# Minibinder mutations against a Sphingobacterium AraC family regulator

The target was an AraC family transcriptional regulator from Sphingobacterium sp. CZ-2.

Target sequence: MEASKDTRNLKCSNIDLKIIKEIKTYLEENSHEDIHIVTLVRQFGINEFKLKTIFKQVYGITVMRYLRKCRMDRAQDMLVNTDLEIKEIAFLIGFKYAHHFSKVYQAHFHVLPKDARGHIYDNLLINKS

Starting binder sequence: MPLITIEEAKEIIRSFTPEQRKEFRKYMRRFIRAMINGDEDEIRKAAKKLLEVGDDFGGTLSEFEEFLRENASEIASVIFRR

In silico complex, binder last:
Amino acid sequence: MEASKDTRNLKCSNIDLKIIKEIKTYLEENSHEDIHIVTLVRQFGINEFKLKTIFKQVYGITVMRYLRKCRMDRAQDMLVNTDLEIKEIAFLIGFKYAHHFSKVYQAHFHVLPKDARGHIYDNLLINKS
Amino acid sequence: MPLITIEEAKEIIRSFTPEQRKEFRKYMRRFIRAMINGDEDEIRKAAKKLLEVGDDFGGTLSEFEEFLRENASEIASVIFRR
């Protein structure tokens, strides 16, 4: 029964919490970049185990799921507020292929990007009638 | 190192005449498509046209191209806004 006692030695330090907050802000500001766990480990000087564990403990979501959320939120903003084409939006938020972007967007929002833009127009037309 | 900040670029873009805005949108789209295709010659050509639309950006073509590469997402959000 002695193997479980060491988990308290892995508690978040104030330094670790500061680094994790900096990483969250970095994801929010740079979601269009080619970001992987390896990239963050190297840039911020925190090991992968600490990064994954502390980030999920503090924010309730994995690092890579949070990055995806940031990208999807920005994609939705571009769909609503610009006349950029779907291929252009996909590239600008960091996807290499538009069809991969469309699959991820649909999994996240439960509509295709092209249909989300159509729903926006339909709502506007309804309100003007 | 950028000659201007993204916020200064947004201010310049906000001050565009309708004709400048039309031209900037045209070449910004070409720039984005060239980036998608990895076409370095077209990237540089589009950047040159973009610099010529707005005399207020300043800098060399190489400096402006680097600025565009780093800020394409934010610039696109402004210039393609409905």

All structures here were predicted, and every verdict on binding was computed from them rather than measured.

## Binder helix 2 and target E88

The first variant was I32Q/R33A. On binder helix 2, I32 lay against target E88 and L92, while R33 formed salt bridges with target E85 and E88. Predicted affinity decreased sharply, and the starting design remained the incumbent. The variant had no reliable placement on the target. A polar group in a packing position may have been costly, as may the missing charge.

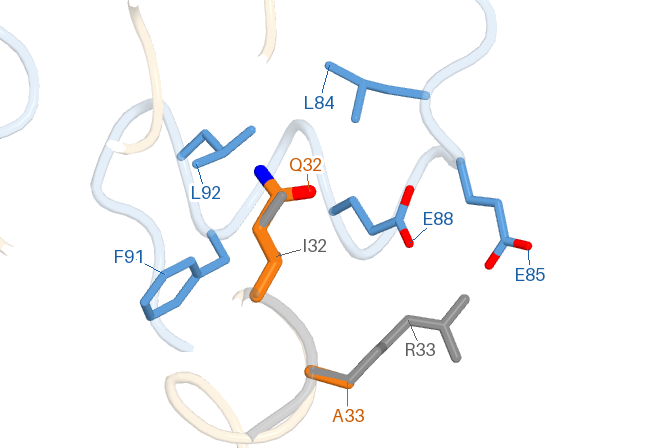
I32Q/R33A overlaid on the incumbent's pose near target E85, E88 and L92, with old side chains gray, new ones orange and target residues blue. In every panel, a dashed line is a polar contact in that particular model; the discussion ignores those that don't recur across predictions.

I32Y/E74R put a ring at the same packing position and replaced E74 on binder helix 4, which only grazed target R74. Predicted affinity was lower. Binder Y32 rested on target L84 and L92, and the new arginine hydrogen-bonded to target N30 and the backbone of target E29. Neither binder Y32 nor R29 packed against target E88, suggesting that the bulkier ring disturbed this patch.

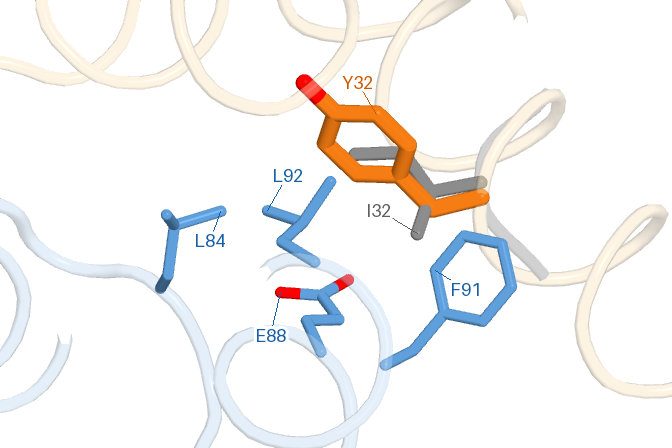
I32Y beside target L84, E88, F91 and L92.

In T5P/I36D/R82L, binder T5 had no lasting contact, but I36 lay against target K87, E88 and F91. The binder's terminal R82 touched target T82 and Y121 and shared a backbone hydrogen bond with target N81. The variant was expected to be a much weaker binder, and its pose was uncertain. One plausible cause was repulsion between the new aspartate and target E88.

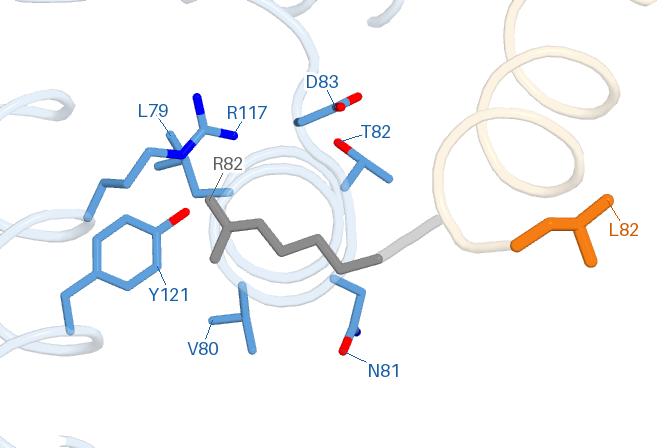
R82L overlaid on the incumbent's pose near target N81, T82 and Y121.

R29Y/I32V/A72K shortened binder I32 and enlarged A72, which brushed target L92. It also replaced binder R29, which packed and formed a salt bridge with target E88 and hydrogen-bonded to the backbone of target D83. Predicted affinity decreased greatly. No dependable pose emerged, though losing the arginine's interactions was a likely contributor.

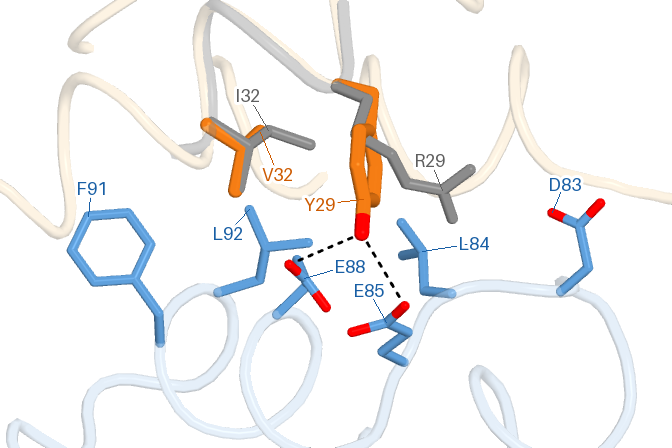
R29Y and I32V near target D83, E88 and L92.

## The hydrophobic patch at target L84, F91 and L92

R33M/F80N removed the charge facing target E85 and E88 and changed F80 on binder helix 4. That residue packed against target L84 and shared a backbone hydrogen bond with target D83. Predicted affinity was far lower, with no trustworthy placement. Asparagine could in principle keep the backbone bond, but was probably a poor substitute for a ring against leucine.

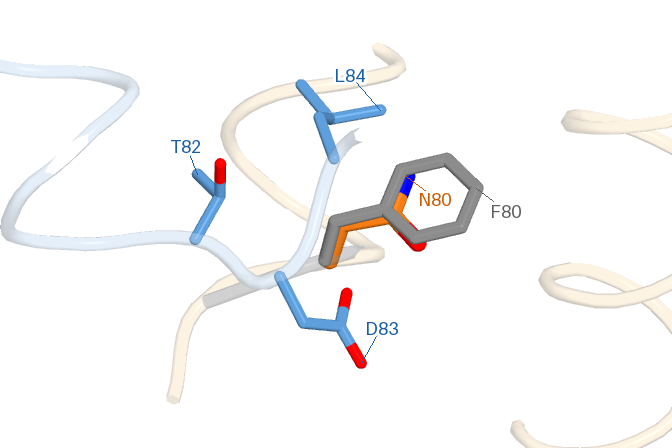
F80N beside target T82, D83 and L84.

M35R/S73D/F80L again replaced the ring on target L84. It also changed binder M35, which lay on target F91, and binder S73, which hydrogen-bonded to target R74. A much weaker binder was expected. The pose was unresolved, so nothing showed whether the aspartate could pair with target R74 or which mutation did the damage.

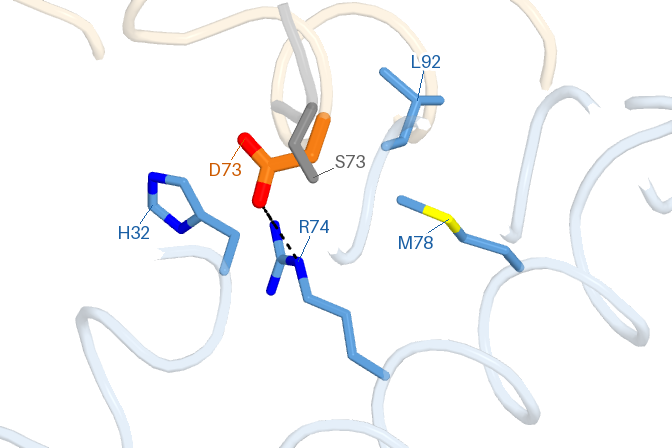
S73D among target H32, R74, M78 and L92.

M35Q/E63G changed the methionine on target F91 along with binder E63, a helix 4 residue without a stable target contact. Predicted affinity increased, and this variant became the incumbent. Binder Q35 still lay on target F91, and G63 found no steady partner. Glutamine may have suited a partly exposed contact, but the contacts did not explain the gain or assign it to either mutation.

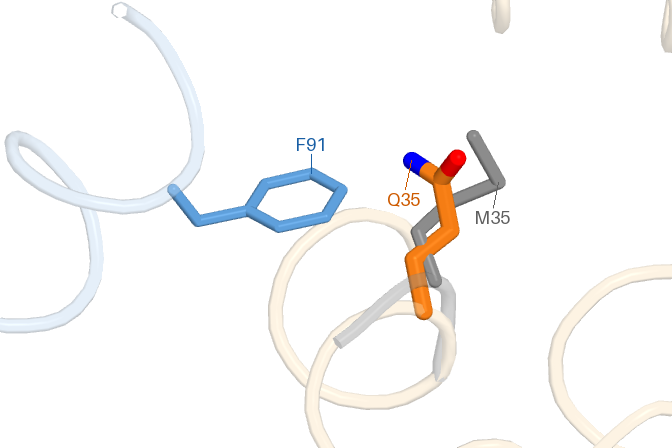
M35Q beside target F91.

In the new incumbent, binder R29 formed salt bridges with target D83 and E88, while binder F80 kept its contacts with target D83 and L84. R29A/F80Q replaced both. Predicted affinity decreased steeply, and the variant could not be placed with confidence. Giving up charge pairing and hydrophobic packing together probably left too little to hold this region.

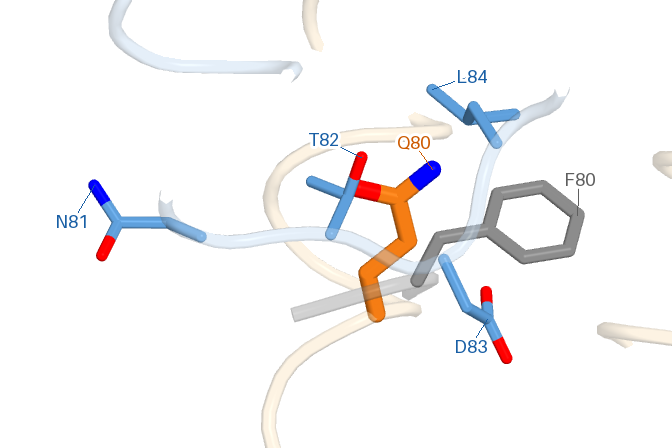
F80Q overlaid on the incumbent's pose near target D83 and L84.

R29H/S73K/F80Q altered the same two positions plus binder S73, which now touched target H32 and L92 while hydrogen-bonding to target R74. This variant was expected to be a far weaker binder. Its pose was unreliable. Histidine, shorter and mostly neutral, was unlikely to reproduce the salt bridges, and lysine may have repelled target R74.

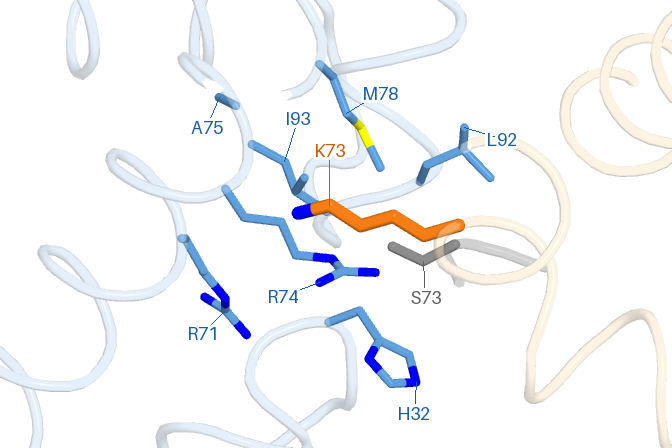
S73K overlaid on the incumbent's pose near target H32, R74 and L92.

R25L/A72M/A76G replaced binder R25, the helix 2 salt-bridge partner of target D83, and two helix 4 alanines. Of these, A72 skimmed target L92 and A76 packed against it. Predicted affinity was much lower, and no convincing pose was found. The lost salt bridge, crowding by methionine and loosening of the helix by glycine were all possible causes.

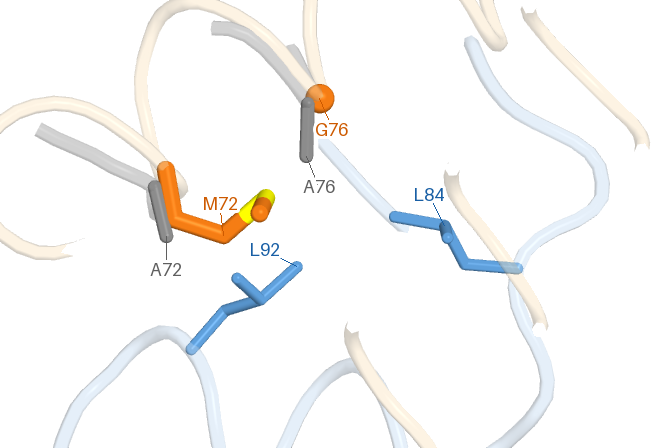
A76G and A72M near target L84 and L92.

R29E/F80Y/R81K reversed the charge facing target D83 and E88 and added a hydroxyl to the ring on target L84. It also changed binder R81, a loop residue in light contact with target N81 and T82. Predicted affinity decreased by a wide margin. Although the pose was uncertain, a glutamate among acidic target residues seemed a likelier cause than the two conservative mutations.

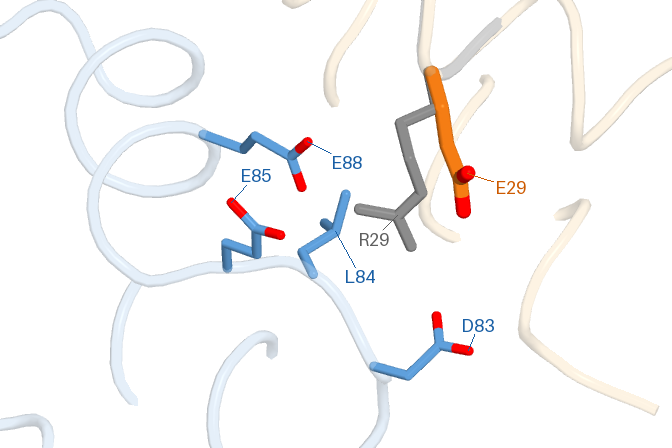
R29E overlaid on the incumbent's pose near target D83, E85 and E88.

## Binder helix 4 and the surface around target R74

R33K/Q35E/E74R changed the binder arginine paired with target E85 and E88, the glutamine on target F91 and the glutamate grazing target R74. The variant was expected to be a weaker binder. Binder K33 scarcely reached the two glutamates, while E35 stayed on target F91. The new binder arginine hydrogen-bonded to the backbone of target E29 but sat close to target R74, so repulsion may have added to the loss of charge pairing.

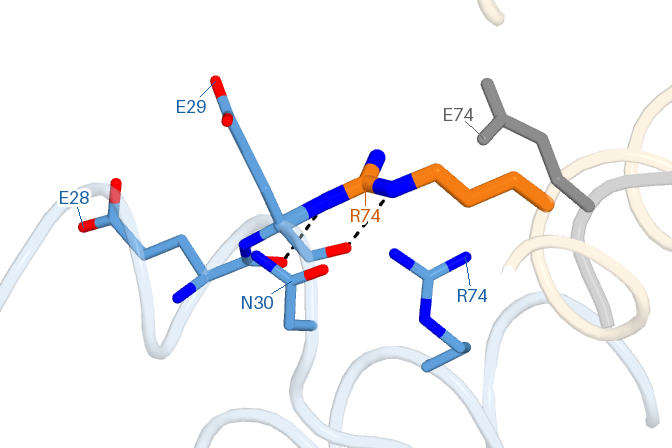
Binder E74R near target E29, N30 and R74.

R25K/I32Q/S73D altered the salt bridge to target D83, the packing against target E88 and L92, and the serine bonded to target R74. Predicted affinity was far lower, without a credible pose. Both I32Q and S73D had appeared in earlier large losses, which cast suspicion on each without isolating either.

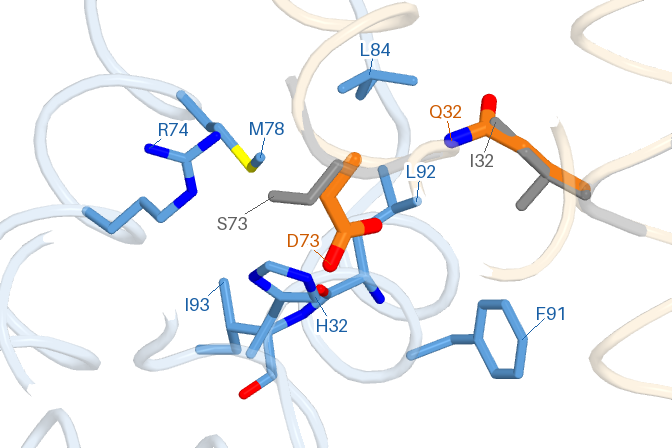
S73D and I32Q overlaid on the incumbent's pose near target R74, F91 and L92.

R33I/F80L/R81S replaced the partner of target E85 and E88, the ring on target L84 and the arginine brushing target N81 and T82. A large decrease in predicted affinity followed, and the placement was again uncertain. Leucine preserved hydrophobic character at binder position 80, so the shape of phenylalanine may have mattered, though two positive charges were also lost.

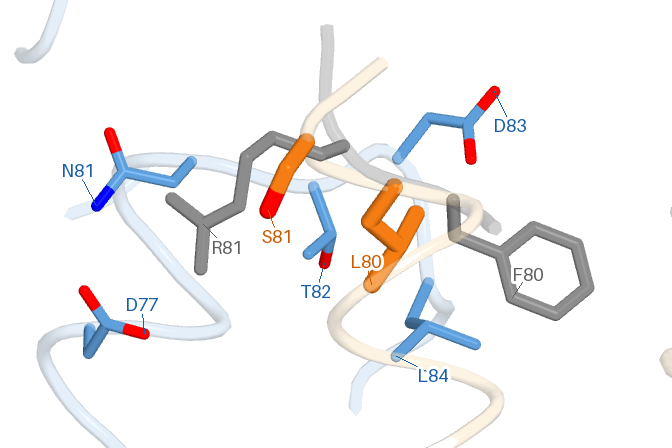
F80L and R81S overlaid on the incumbent's pose near target N81, T82 and L84.

P2K/I32V/S77Y changed binder P2, a loop residue with no steady contact, and trimmed the isoleucine on target E88 and L92. It also enlarged binder S77, which by then only brushed target R74, M78 and T82. Predicted affinity was higher, and all three mutations were carried forward. Binder Y77 packed against target D77, M78 and T82 and hydrogen-bonded to that aspartate, while binder V32 kept the isoleucine's contacts. Binder R82 gained a hydrogen bond to the backbone of target V80, and binder E70 lost a backbone hydrogen bond to target H32. The tyrosine plausibly helped by covering surface that serine could hardly reach. Valine's presence here also pointed to the other mutations in the earlier R29Y/I32V/A72K loss.

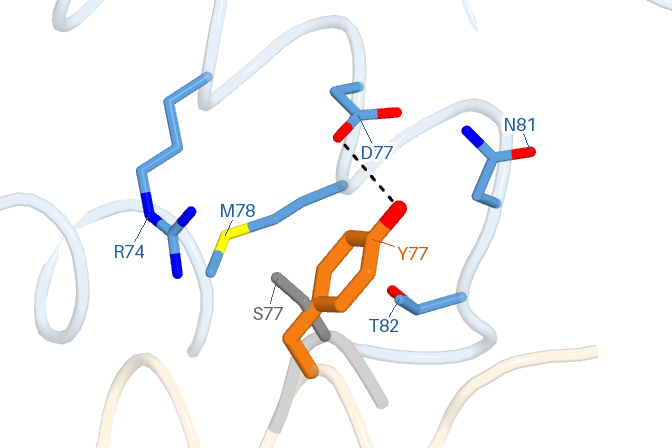
S77Y among target R74, D77, M78, N81 and T82.

R25Y/N37S/S73E replaced the arginine paired with target D83 and binder N37, which had no stable contact. It also changed the serine that touched target H32 and L92 and bonded to target R74. Predicted affinity decreased. Binder Y25 packed against and hydrogen-bonded to target D83. Binder E73 formed a salt bridge with target R74 and touched target M78 and L92, but binder A76 lost its packing on target L84. The new contacts apparently did not repay those given up, perhaps because the longer glutamate shifted helix 4.

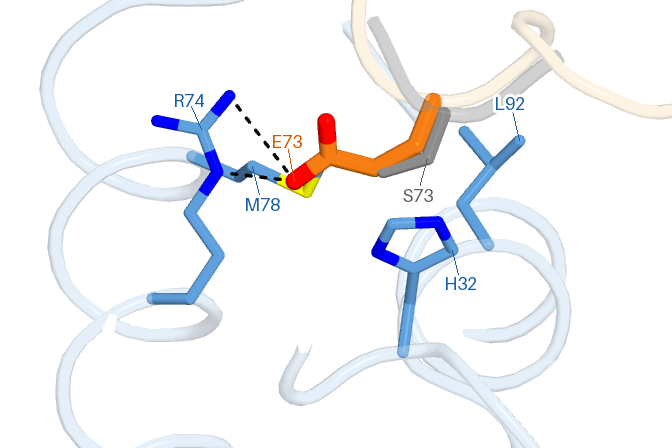
S73E among target H32, R74, M78 and L92.

## The target's acidic patch and the binder's tail

R33S/L51Q/F57Y shortened the arginine bridging target E85 and E88. It also changed binder L51 in helix 3 and F57 in a loop, neither in steady contact with the target. The variant was expected to be a stronger binder and became the incumbent. None of the new residues made a lasting contact, but binder R29 gained a salt bridge with target E85, and binder V32 reached target F91. Binder I36 no longer packed on target E88. The remaining arginine at 29 seemed to cover for R33, so earlier losses involving position 33 may have owed more to the accompanying mutations. The gain could not be assigned to any one change.

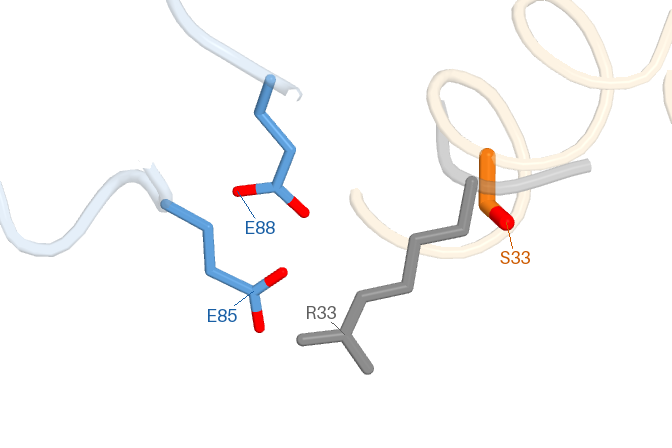
R33S near target E85 and E88.

R29Y/R81S/R82H replaced the arginine now paired with target E85 and E88, plus both tail arginines. Binder R81 grazed target N81 and T82. Binder R82 packed on both, shared a backbone hydrogen bond with target N81 and lay near the like-charged target R117. Predicted affinity was much lower, and no reliable pose remained. Any relief of repulsion at the tail was probably outweighed by leaving the two target glutamates unpaired.

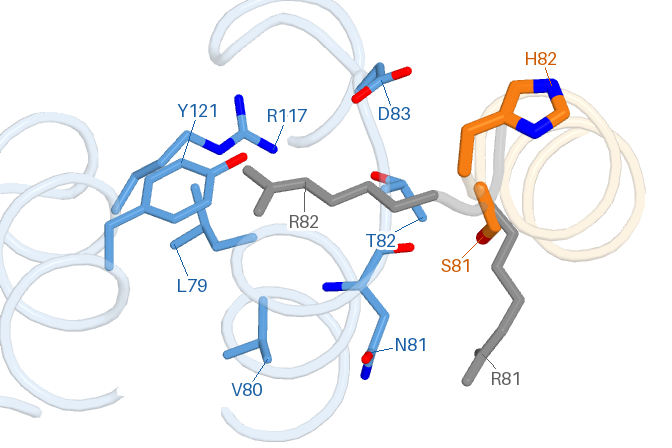
R82H and R81S overlaid on the incumbent's pose near target N81, T82 and R117.

## The whole interface

The best design carried P2K/I32V/R33S/M35Q/L51Q/F57Y/E63G/S77Y. Its interface was confidently modelled, and its predicted affinity was far higher than that of the starting design.

Final binder sequence: MKLITIEEAKEIIRSFTPEQRKEFRKYMRRFVSAQINGDEDEIRKAAKKLQEVGDDYGGTLSGFEEFLRENASEIAYVIFRR

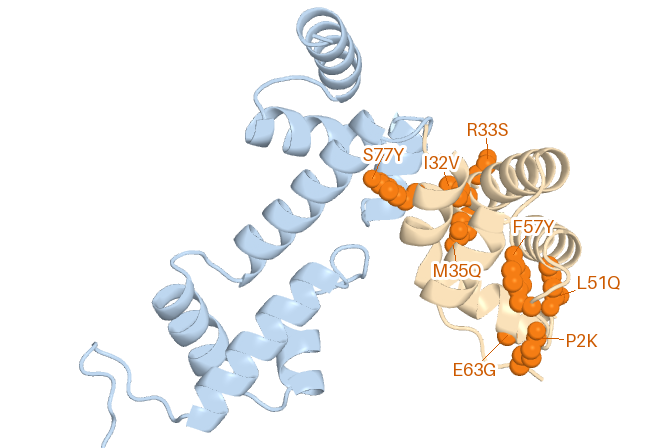
The final complex, with the target pale blue, the binder pale orange and side chains that differ from the start as orange spheres.

On binder helix 2, the predictions favored arginines at 25 and 29, facing target D83, E85 and E88, while the arginine at 33 was dispensable. Binder position 32 suited a compact hydrophobic residue, valine or isoleucine, and binder Q35 and I36 completed the packing on target F91.

On binder helix 4, they favored a small hydrogen-bonding S73 beside target R74, with binder A76 and F80 against target L84. Binder position 77 had room for a tyrosine, which in the final model covered target M78 and T82 and hydrogen-bonded to target D77 and N81. The backbones of binder F80 and R82 bonded to those of target D83 and N81, respectively.

The predictions argued most consistently against replacing binder R29 or F80, since every such variant fared far worse. They also disfavored variants with glutamine or tyrosine at binder position 32, aspartate at 36, a charged residue at 73 or arginine at 74. Because every variant combined mutations, these preferences for individual positions remained inferences.